Q: The target is the low molecular weight protein-tyrosine-phosphatase PtpB from Staphylococcus aureus.

Target sequence: MKILFVCTGNTCRSPLAESIAKEVMPNHQFESRGIFAVNNQGVSNYVEDLVEEHHLAETTLSQQFTEADLKADIILTMSYSHKELIEAHFGLQNHVFTLHEYVKEAGEVIDPYGGTKEMYVHTYEELVSLILKLKDIIC

Starting minibinder: MTIEEGVEELKNYLIPFEDKLFQLKTEEQTRKFLKAVFKVFLEDNADPNFDDKDLEEIFNRLFDYAIEKYLLQ

Modelled complex:
């Protein structure tokens, strides 16, 4: 399976989700995109620190979400607004969900950008929990 | 962030969607699409100094800009 994580800039939430998922589920293909990304940017420093600390898969550079990305098997957005904007841009899609929605949880992954290290740690812990539930569904 | 700065930043949010914006045919279609963009913008740029009147002004300036640039062309 090819699975995309989507957030706004592709430097905080979605690349961290990608690195966690690659470590937890090495037999699937994970990538990430931003709905408003500047291409080829590195992840935020706190994300890089978390990836090193937890020995996760190496981070990737940011990429703008495009129509070609609709070919992925599943698209998992960090927030409902991301899902809604994809649908507004390209029409209704049967394979686009929020990550929470897909694993049957309420909520959204809150943007830690500009926040404290503790906010990034919380985001990491939330993503680990959600991605372990994702593993139970797709493996 | 000032209202003018918010409007300029919000205009940058339109760039990835210009293909869609040029396809829209009515003010109502344009407004609906811009509301989806604005919702993402607000999540990224939650500024407690902007009240509802400020946010309405930012959106209305974006709307006028988008109508002139994409619909009235």
């Amino acid at each position: 399976m090819k699975i995309l994580f989507v957030c706004t800039g592709n430097t905080c939430r979605s690349p961290l989700a990608e690195s966690i998922a690659k470590e937890v589920m090495p037999n699937h293909q994970f990538e990430s995109r931003g709905i408003f990304a500047v291409n080829n940017q590195g992840v935020s420093n706190y994300v890089e620190d978390l990836v090193e600390e937890h020995h996760l898969a190496e981070t990737t550079l940011s990429q703008q979400f495009t129509e070609a990305d609709l070919k992925a098997d599943i698209i998992l957005t960090m927030s409902y607004s991301h899902k809604e904007l994809i649908e507004a841009h390209f029409g209704l899609q049967n394979h686009v969900f929020t990550l929470h929605e897909y694993v049957k949880e309420a909520g959204e992954v809150i943007d830690p950008y500009g926040g404290t290290k503790e906010m990034y740690v919380h985001t990491y812990e939330e993503l680990v929990s959600l991605i372990l539930k994702l593993k139970d569904i797709i493996c | 962030m000032t209202i003018e700065e918010g409007v300029e930043e919000l205009k940058n949010y339109l760039i990835p969607f210009e293909d869609k914006l040029f396809q829209l045919k009515t003010e109502e279609q344009t407004r609906k699409f811009l509301k989806a963009v604005f919702k993402v913008f607000l999540e990224d740029n939650a500024d407690p100094n902007f009240d509802d009147k400020d946010l309405e002004e930012i959106f209305n300036r974006l709307f006028d800009y988008a109508i002139e640039k994409y619909l009235l062309q």

All structures and substitution effects here come from computational prediction rather than measurement. What does Phe17Ser/Lys39Tyr/Glu43Gln do to the binder?

A: It ranks far worse than the start, which remains the current lead. Originally, binder Phe17 in helix 1 rests against target Phe36, Leu85 and His89. In helix 2, Lys39 forms a salt bridge with target Glu84, and Glu43 hydrogen-bonds to target Ser79 and Ser81. The variant cannot be placed reliably, so lost packing and charge pairing are only plausible causes.

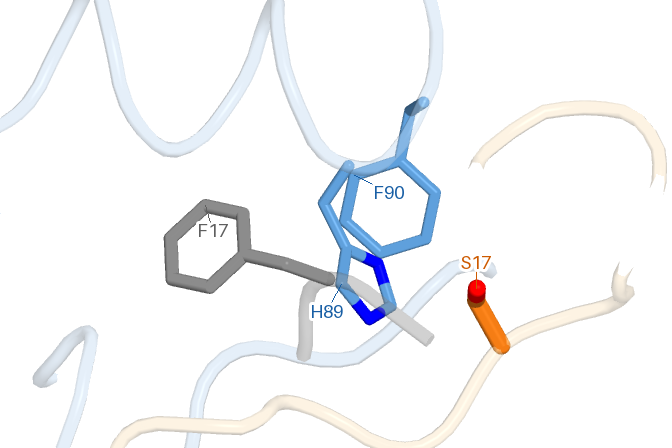
Phe17Ser near target His89 and Phe90 (blue), with the old binder overlaid on the new pose, the old side chain gray and the new orange. These views use one predicted model apiece and draw its polar contacts as dashes; some don't hold up in repeat predictions, and the text doesn't count them.

Q: What about Tyr13Trp/Pro16Phe/Val40Ile?

A: This round ranks worse. Binder positions 13 and 16 still touch target Phe36, and Ile40 adds target Thr8 to valine's partners, but binder Glu43 loses its bond to target Ser79. The larger side chains may fit less comfortably together.

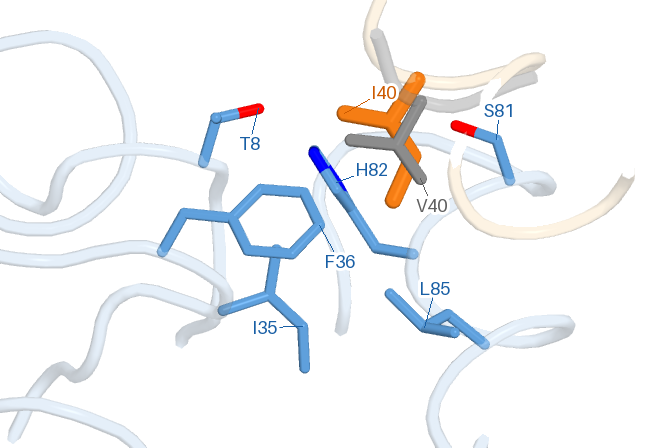
Val40Ile among target Thr8, Phe36, His82 and Leu85.

Q: And Pro16His/Phe17Tyr/Glu43Gln?

A: These are predicted to strengthen binding, and all enter the current lead. Binder His16 adds hydrogen bonds to the target's Gln64 and Ala37 backbone. Tyr17 preserves the ring's packing while bonding to the backbone of target Ile35. Gln43 replaces a likely repulsion from target Glu108 with a hydrogen bond, and binder Asp44 gains a salt bridge to target Arg13. Any of these could contribute.

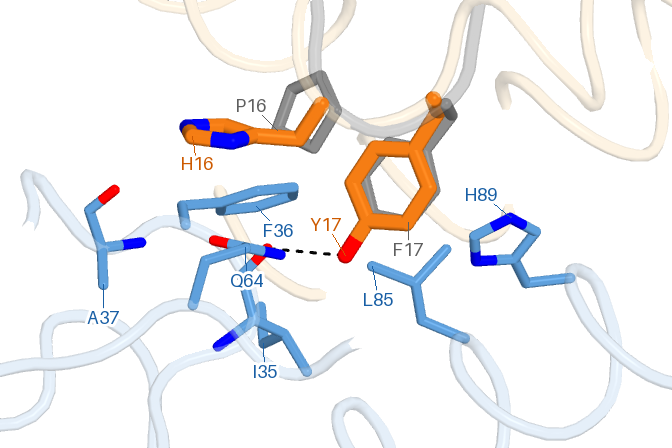
Phe17Tyr and Pro16His with target Ile35, Phe36, Ala37 and Gln64.

Q: How does Tyr13Leu/Lys20Val/Gln43Glu compare?

A: It ranks worse than the current lead. Binder Leu13 and Val20 maintain contact with target Phe36 and His89, respectively. However, Glu43 returns a negative charge beside target Glu108, and binder His16 loses its backbone bond, both possible costs.

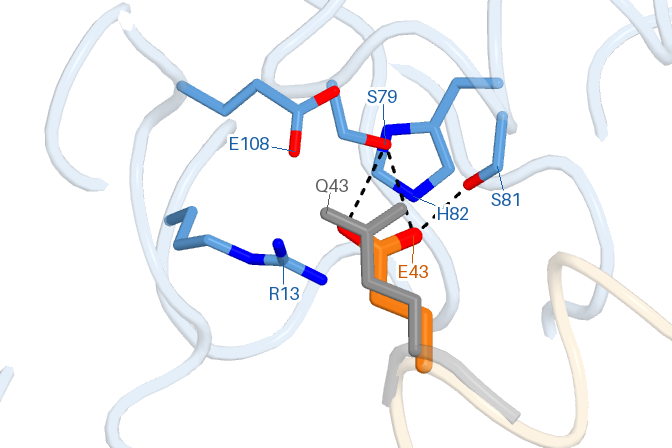
Gln43Glu beside target Ser79, Ser81 and Glu108.

Q: What happens with Tyr13Leu/His16Tyr?

A: The ranking is about level, so neither is kept. Binder Leu13 still meets target Phe36, and Tyr16 preserves the bond to target Ala37, suggesting that another polar ring can serve there. The bonds to target Gln64 and Glu108 and the bridge to target Arg13 disappear without an evident net cost.

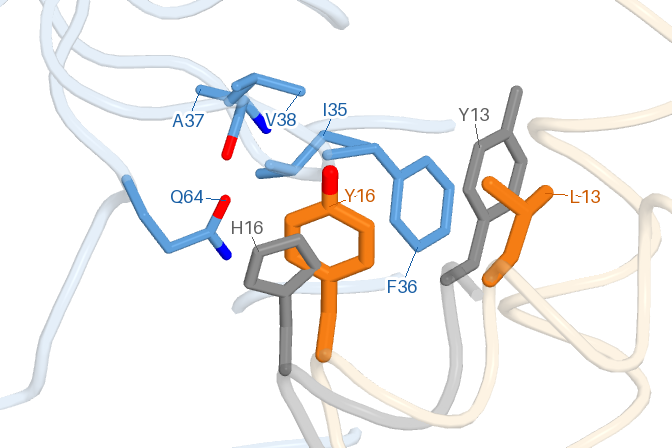
His16Tyr and Tyr13Leu near target Phe36, Ala37 and Gln64.

Q: And His16Gln/Tyr17Phe?

A: The pair is predicted to weaken binding. Binder Gln16 only rests against target Gln64, giving up histidine's hydrogen bonds and its contact with target Phe36. Phe17 lacks the hydroxyl that reaches target Ile35. Together, they suggest that rings able to bond to the target's backbone suit this loop.

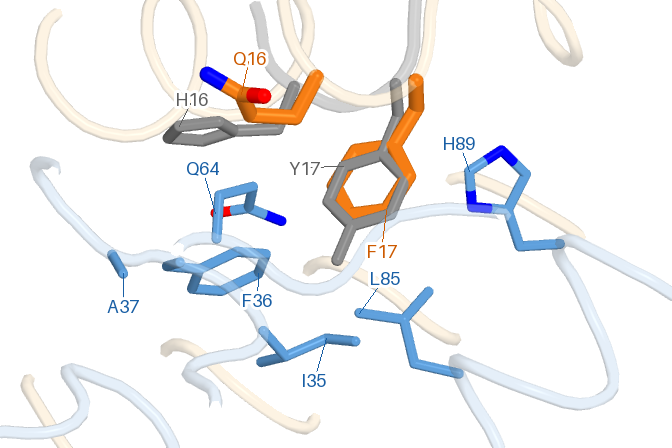
Tyr17Phe and His16Gln with target Ile35, Phe36, Ala37 and Gln64.

Q: What does Ala36Leu/Val37Gln do?

A: It ranks far worse. In the current lead, these helix 2 residues lie against target Leu85 and Phe36, respectively. Added bulk and polarity may disrupt that hydrophobic fit, although the variant's placement is too uncertain to tell.

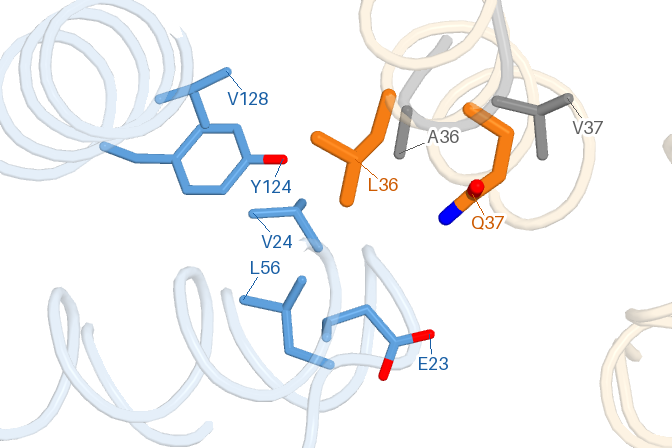
Ala36Leu and Val37Gln near target Glu23, Val24 and Tyr124, with the old binder overlaid on the new pose.

Q: How about Phe33Val alone?

A: Binding is predicted to weaken greatly. Binder Phe33 in helix 2 spans Leu85, Ala88 and His89 on a target helix, whereas valine reaches only Ala88. Binder His16 also loses its backbone bond. Hydrophobicity alone seems insufficient here without the ring's reach.

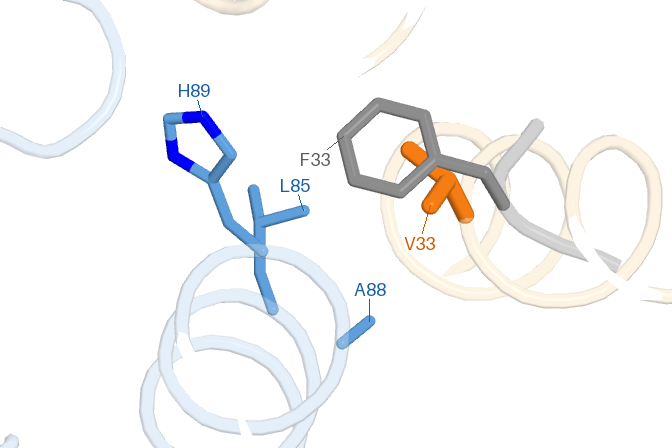
Phe33Val facing target Leu85, Ala88 and His89.

Q: What follows from Asn12Phe/Lys20Val/Val40Pro?

A: The design ranks far worse, with no dependable binding arrangement. Binder Asn12 has no stable partner and Lys20 touches target His89, while Val40 nestles among target Ile35, Phe36, Ser81, His82 and Leu85. Proline could distort helix 2 at this central spot, but the round does not isolate it.

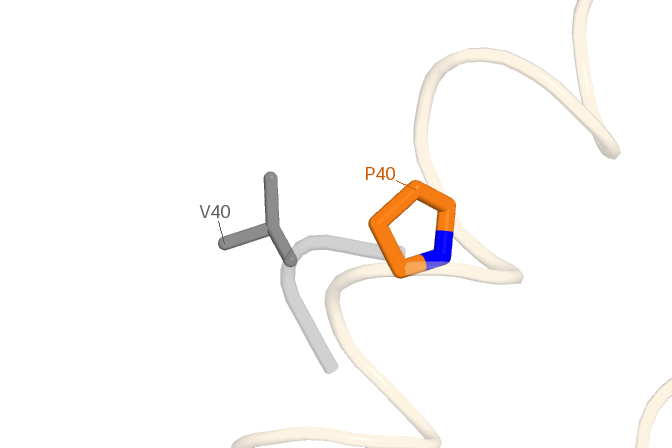
Val40Pro, with the old binder overlaid on the new pose.

Q: And Tyr13His?

A: It ranks better and joins the current lead. Either ring lies against target Phe36. Elsewhere, binder Asp19 gains packing with target His89, while binder His16 loses its bond to target Gln64. These contacts do not clearly explain the gain.

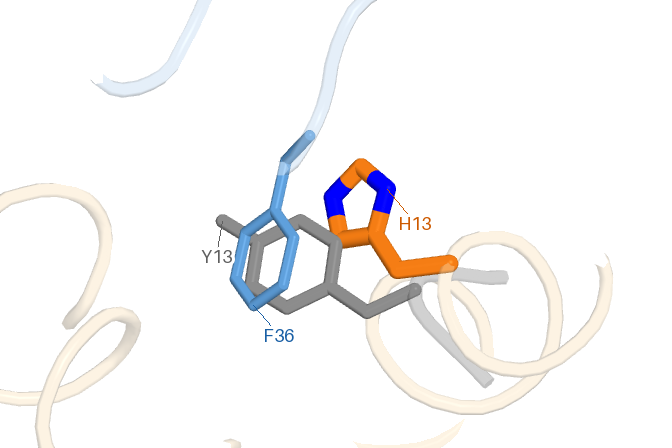
Tyr13His beside target Phe36.

Q: How does Asn12Phe/Phe41Trp/Asp51Thr fare?

A: It ranks about the same, and the current lead stands. Binder Phe12 only grazes target Val38, Trp41 brushes target Phe36 as phenylalanine does, and loop position 51 has no lasting target contact. The added aromatic surface apparently finds little to engage.

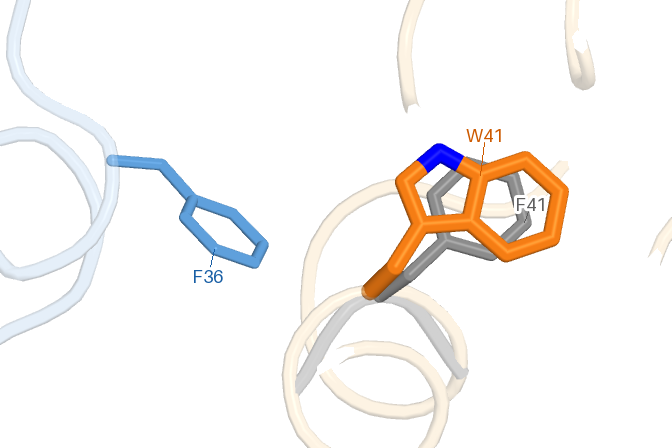
Phe41Trp near target Phe36.

Q: What about Lys20Val by itself?

A: This substitution is predicted to weaken binding. Both side chains touch target His89, so the contacts offer no clear reason. Lysine's longer chain may fit better, or branched valine may suit helix 1 poorly. It may also have contributed to the earlier losses that include it.

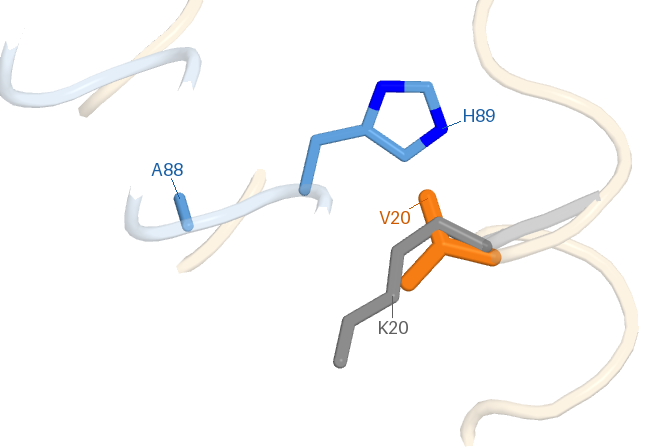
Lys20Val near target Ala88 and His89.

Q: And Asp19His/Phe33Thr/Asp44Gly?

A: That combination ranks far worse and leaves the binder's placement uncertain. It removes the binder's Asp19, which bonds to target His89, the Phe33 ring, and Asp44, which engages target Thr8, His82 and Arg13. Losing the ring is a likely factor given Phe33Val, but the aspartates' share is unresolved.

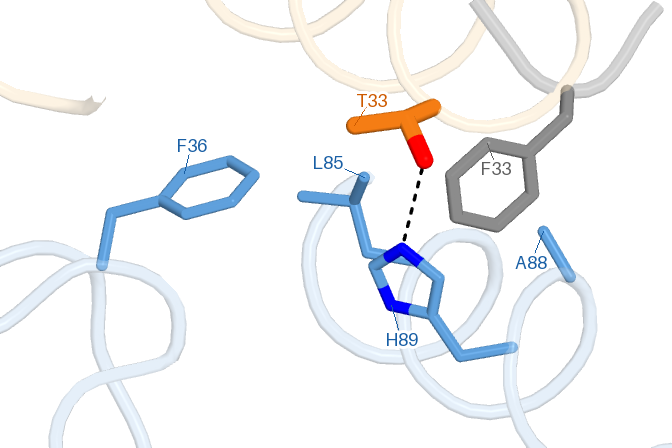
Phe33Thr with target Phe36, Leu85, Ala88 and His89.

Q: Where does Lys20Val/Ala36Ile land?

A: It ranks worse. Binder Val20 still meets target His89, and Ile36 touches target Glu84 as well as Leu85. Yet binder Phe33 loses target His89, and binder Val40 loses target His82. Crowding is possible, though Lys20Val alone already ranks worse.

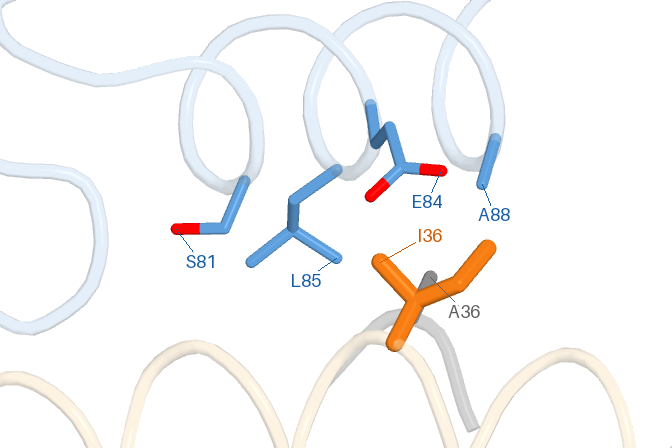
Ala36Ile among target Ser81, Glu84, Leu85 and Ala88.

Q: What does Glu9Gln/Ile67Val change?

A: Predicted binding is essentially unchanged, and neither is adopted. These positions, in binder helices 1 and 3, lack persistent target contacts before and after, which probably explains the tolerance.

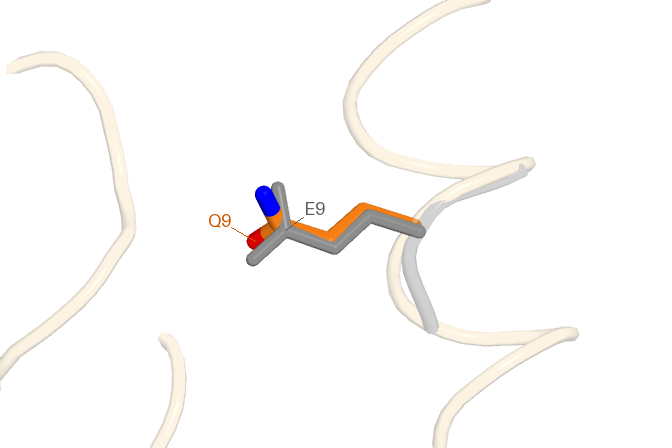
Glu9Gln on the binder, with no target residue close enough to show.

Q: And His13Asp?

A: The ranking holds roughly steady, so His13 stays. Aspartate also contacts target Phe36, suggesting that this binder position does not require a ring.

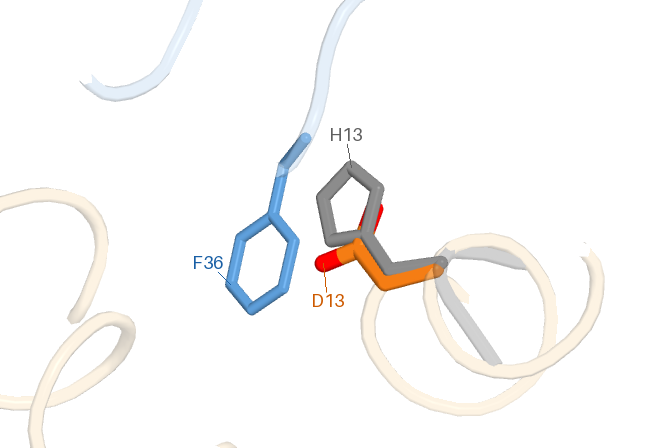
His13Asp beside target Phe36.

Q: How about Phe41Trp/Asn45Glu?

A: The pair ranks better, and both enter the current lead. In helix 2, Trp41 still only skims target Phe36, while Glu45 settles against target Thr8, which asparagine hardly reaches. Glutamate's extra length may help, especially as the earlier round containing Phe41Trp is neutral, but neither substitution appears alone.

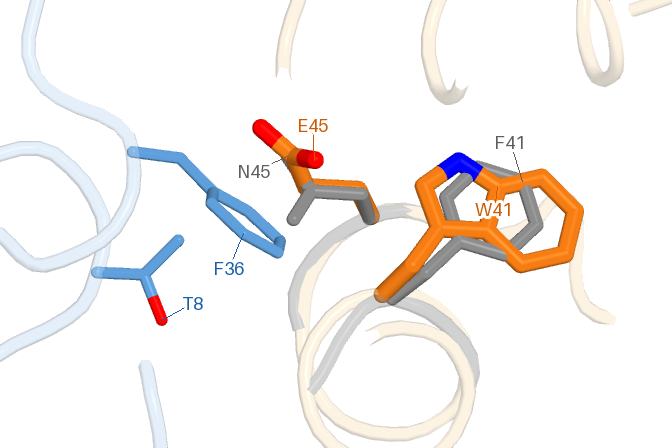
Asn45Glu and Phe41Trp near target Thr8 and Phe36.

Q: Which design ranks best overall?

A: The one carrying Tyr13His/Pro16His/Phe17Tyr/Phe41Trp/Glu43Gln/Asn45Glu, which ranks far better than the start and has a confidently predicted interface.

Its sequence: MTIEEGVEELKNHLIHYEDKLFQLKTEEQTRKFLKAVFKVWLQDEADPNFDDKDLEEIFNRLFDYAIEKYLLQ

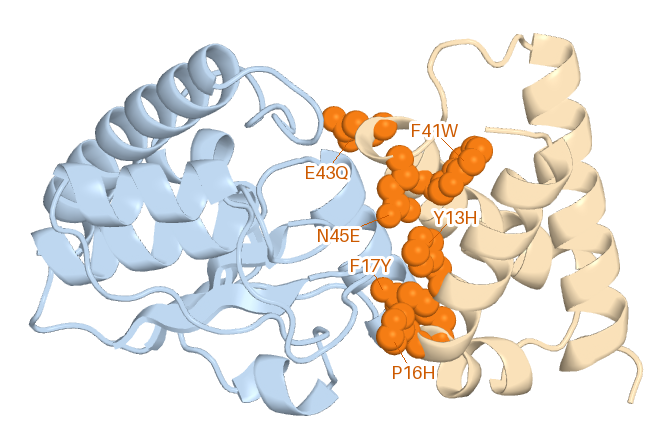
The final complex, with the target pale blue, the binder pale orange and side chains differing from the start as orange spheres.

Q: What does this target want from a binder?

A: The predictions favor hydrophobic coverage of target Phe36, Leu85 and His89, using a large ring at binder position 33 and compact side chains at 36, 37 and 40. They also favor polar rings at binder positions 16 and 17 that bond to the target's loop backbone. Position 13 prefers histidine or aspartate to tyrosine.

Around that core, the favored binder has neutral Gln43 beside target Glu108, Asp44 paired with target Arg13, Lys39 paired with target Glu84, and Glu45 against target Thr8, though their individual contributions are unresolved.

The clearest things to avoid are shrinking binder Phe33 and replacing Lys20 with valine. Combined substitutions also argue against proline in helix 2, extra bulk at binder positions 36 and 37, and a negative charge at 43.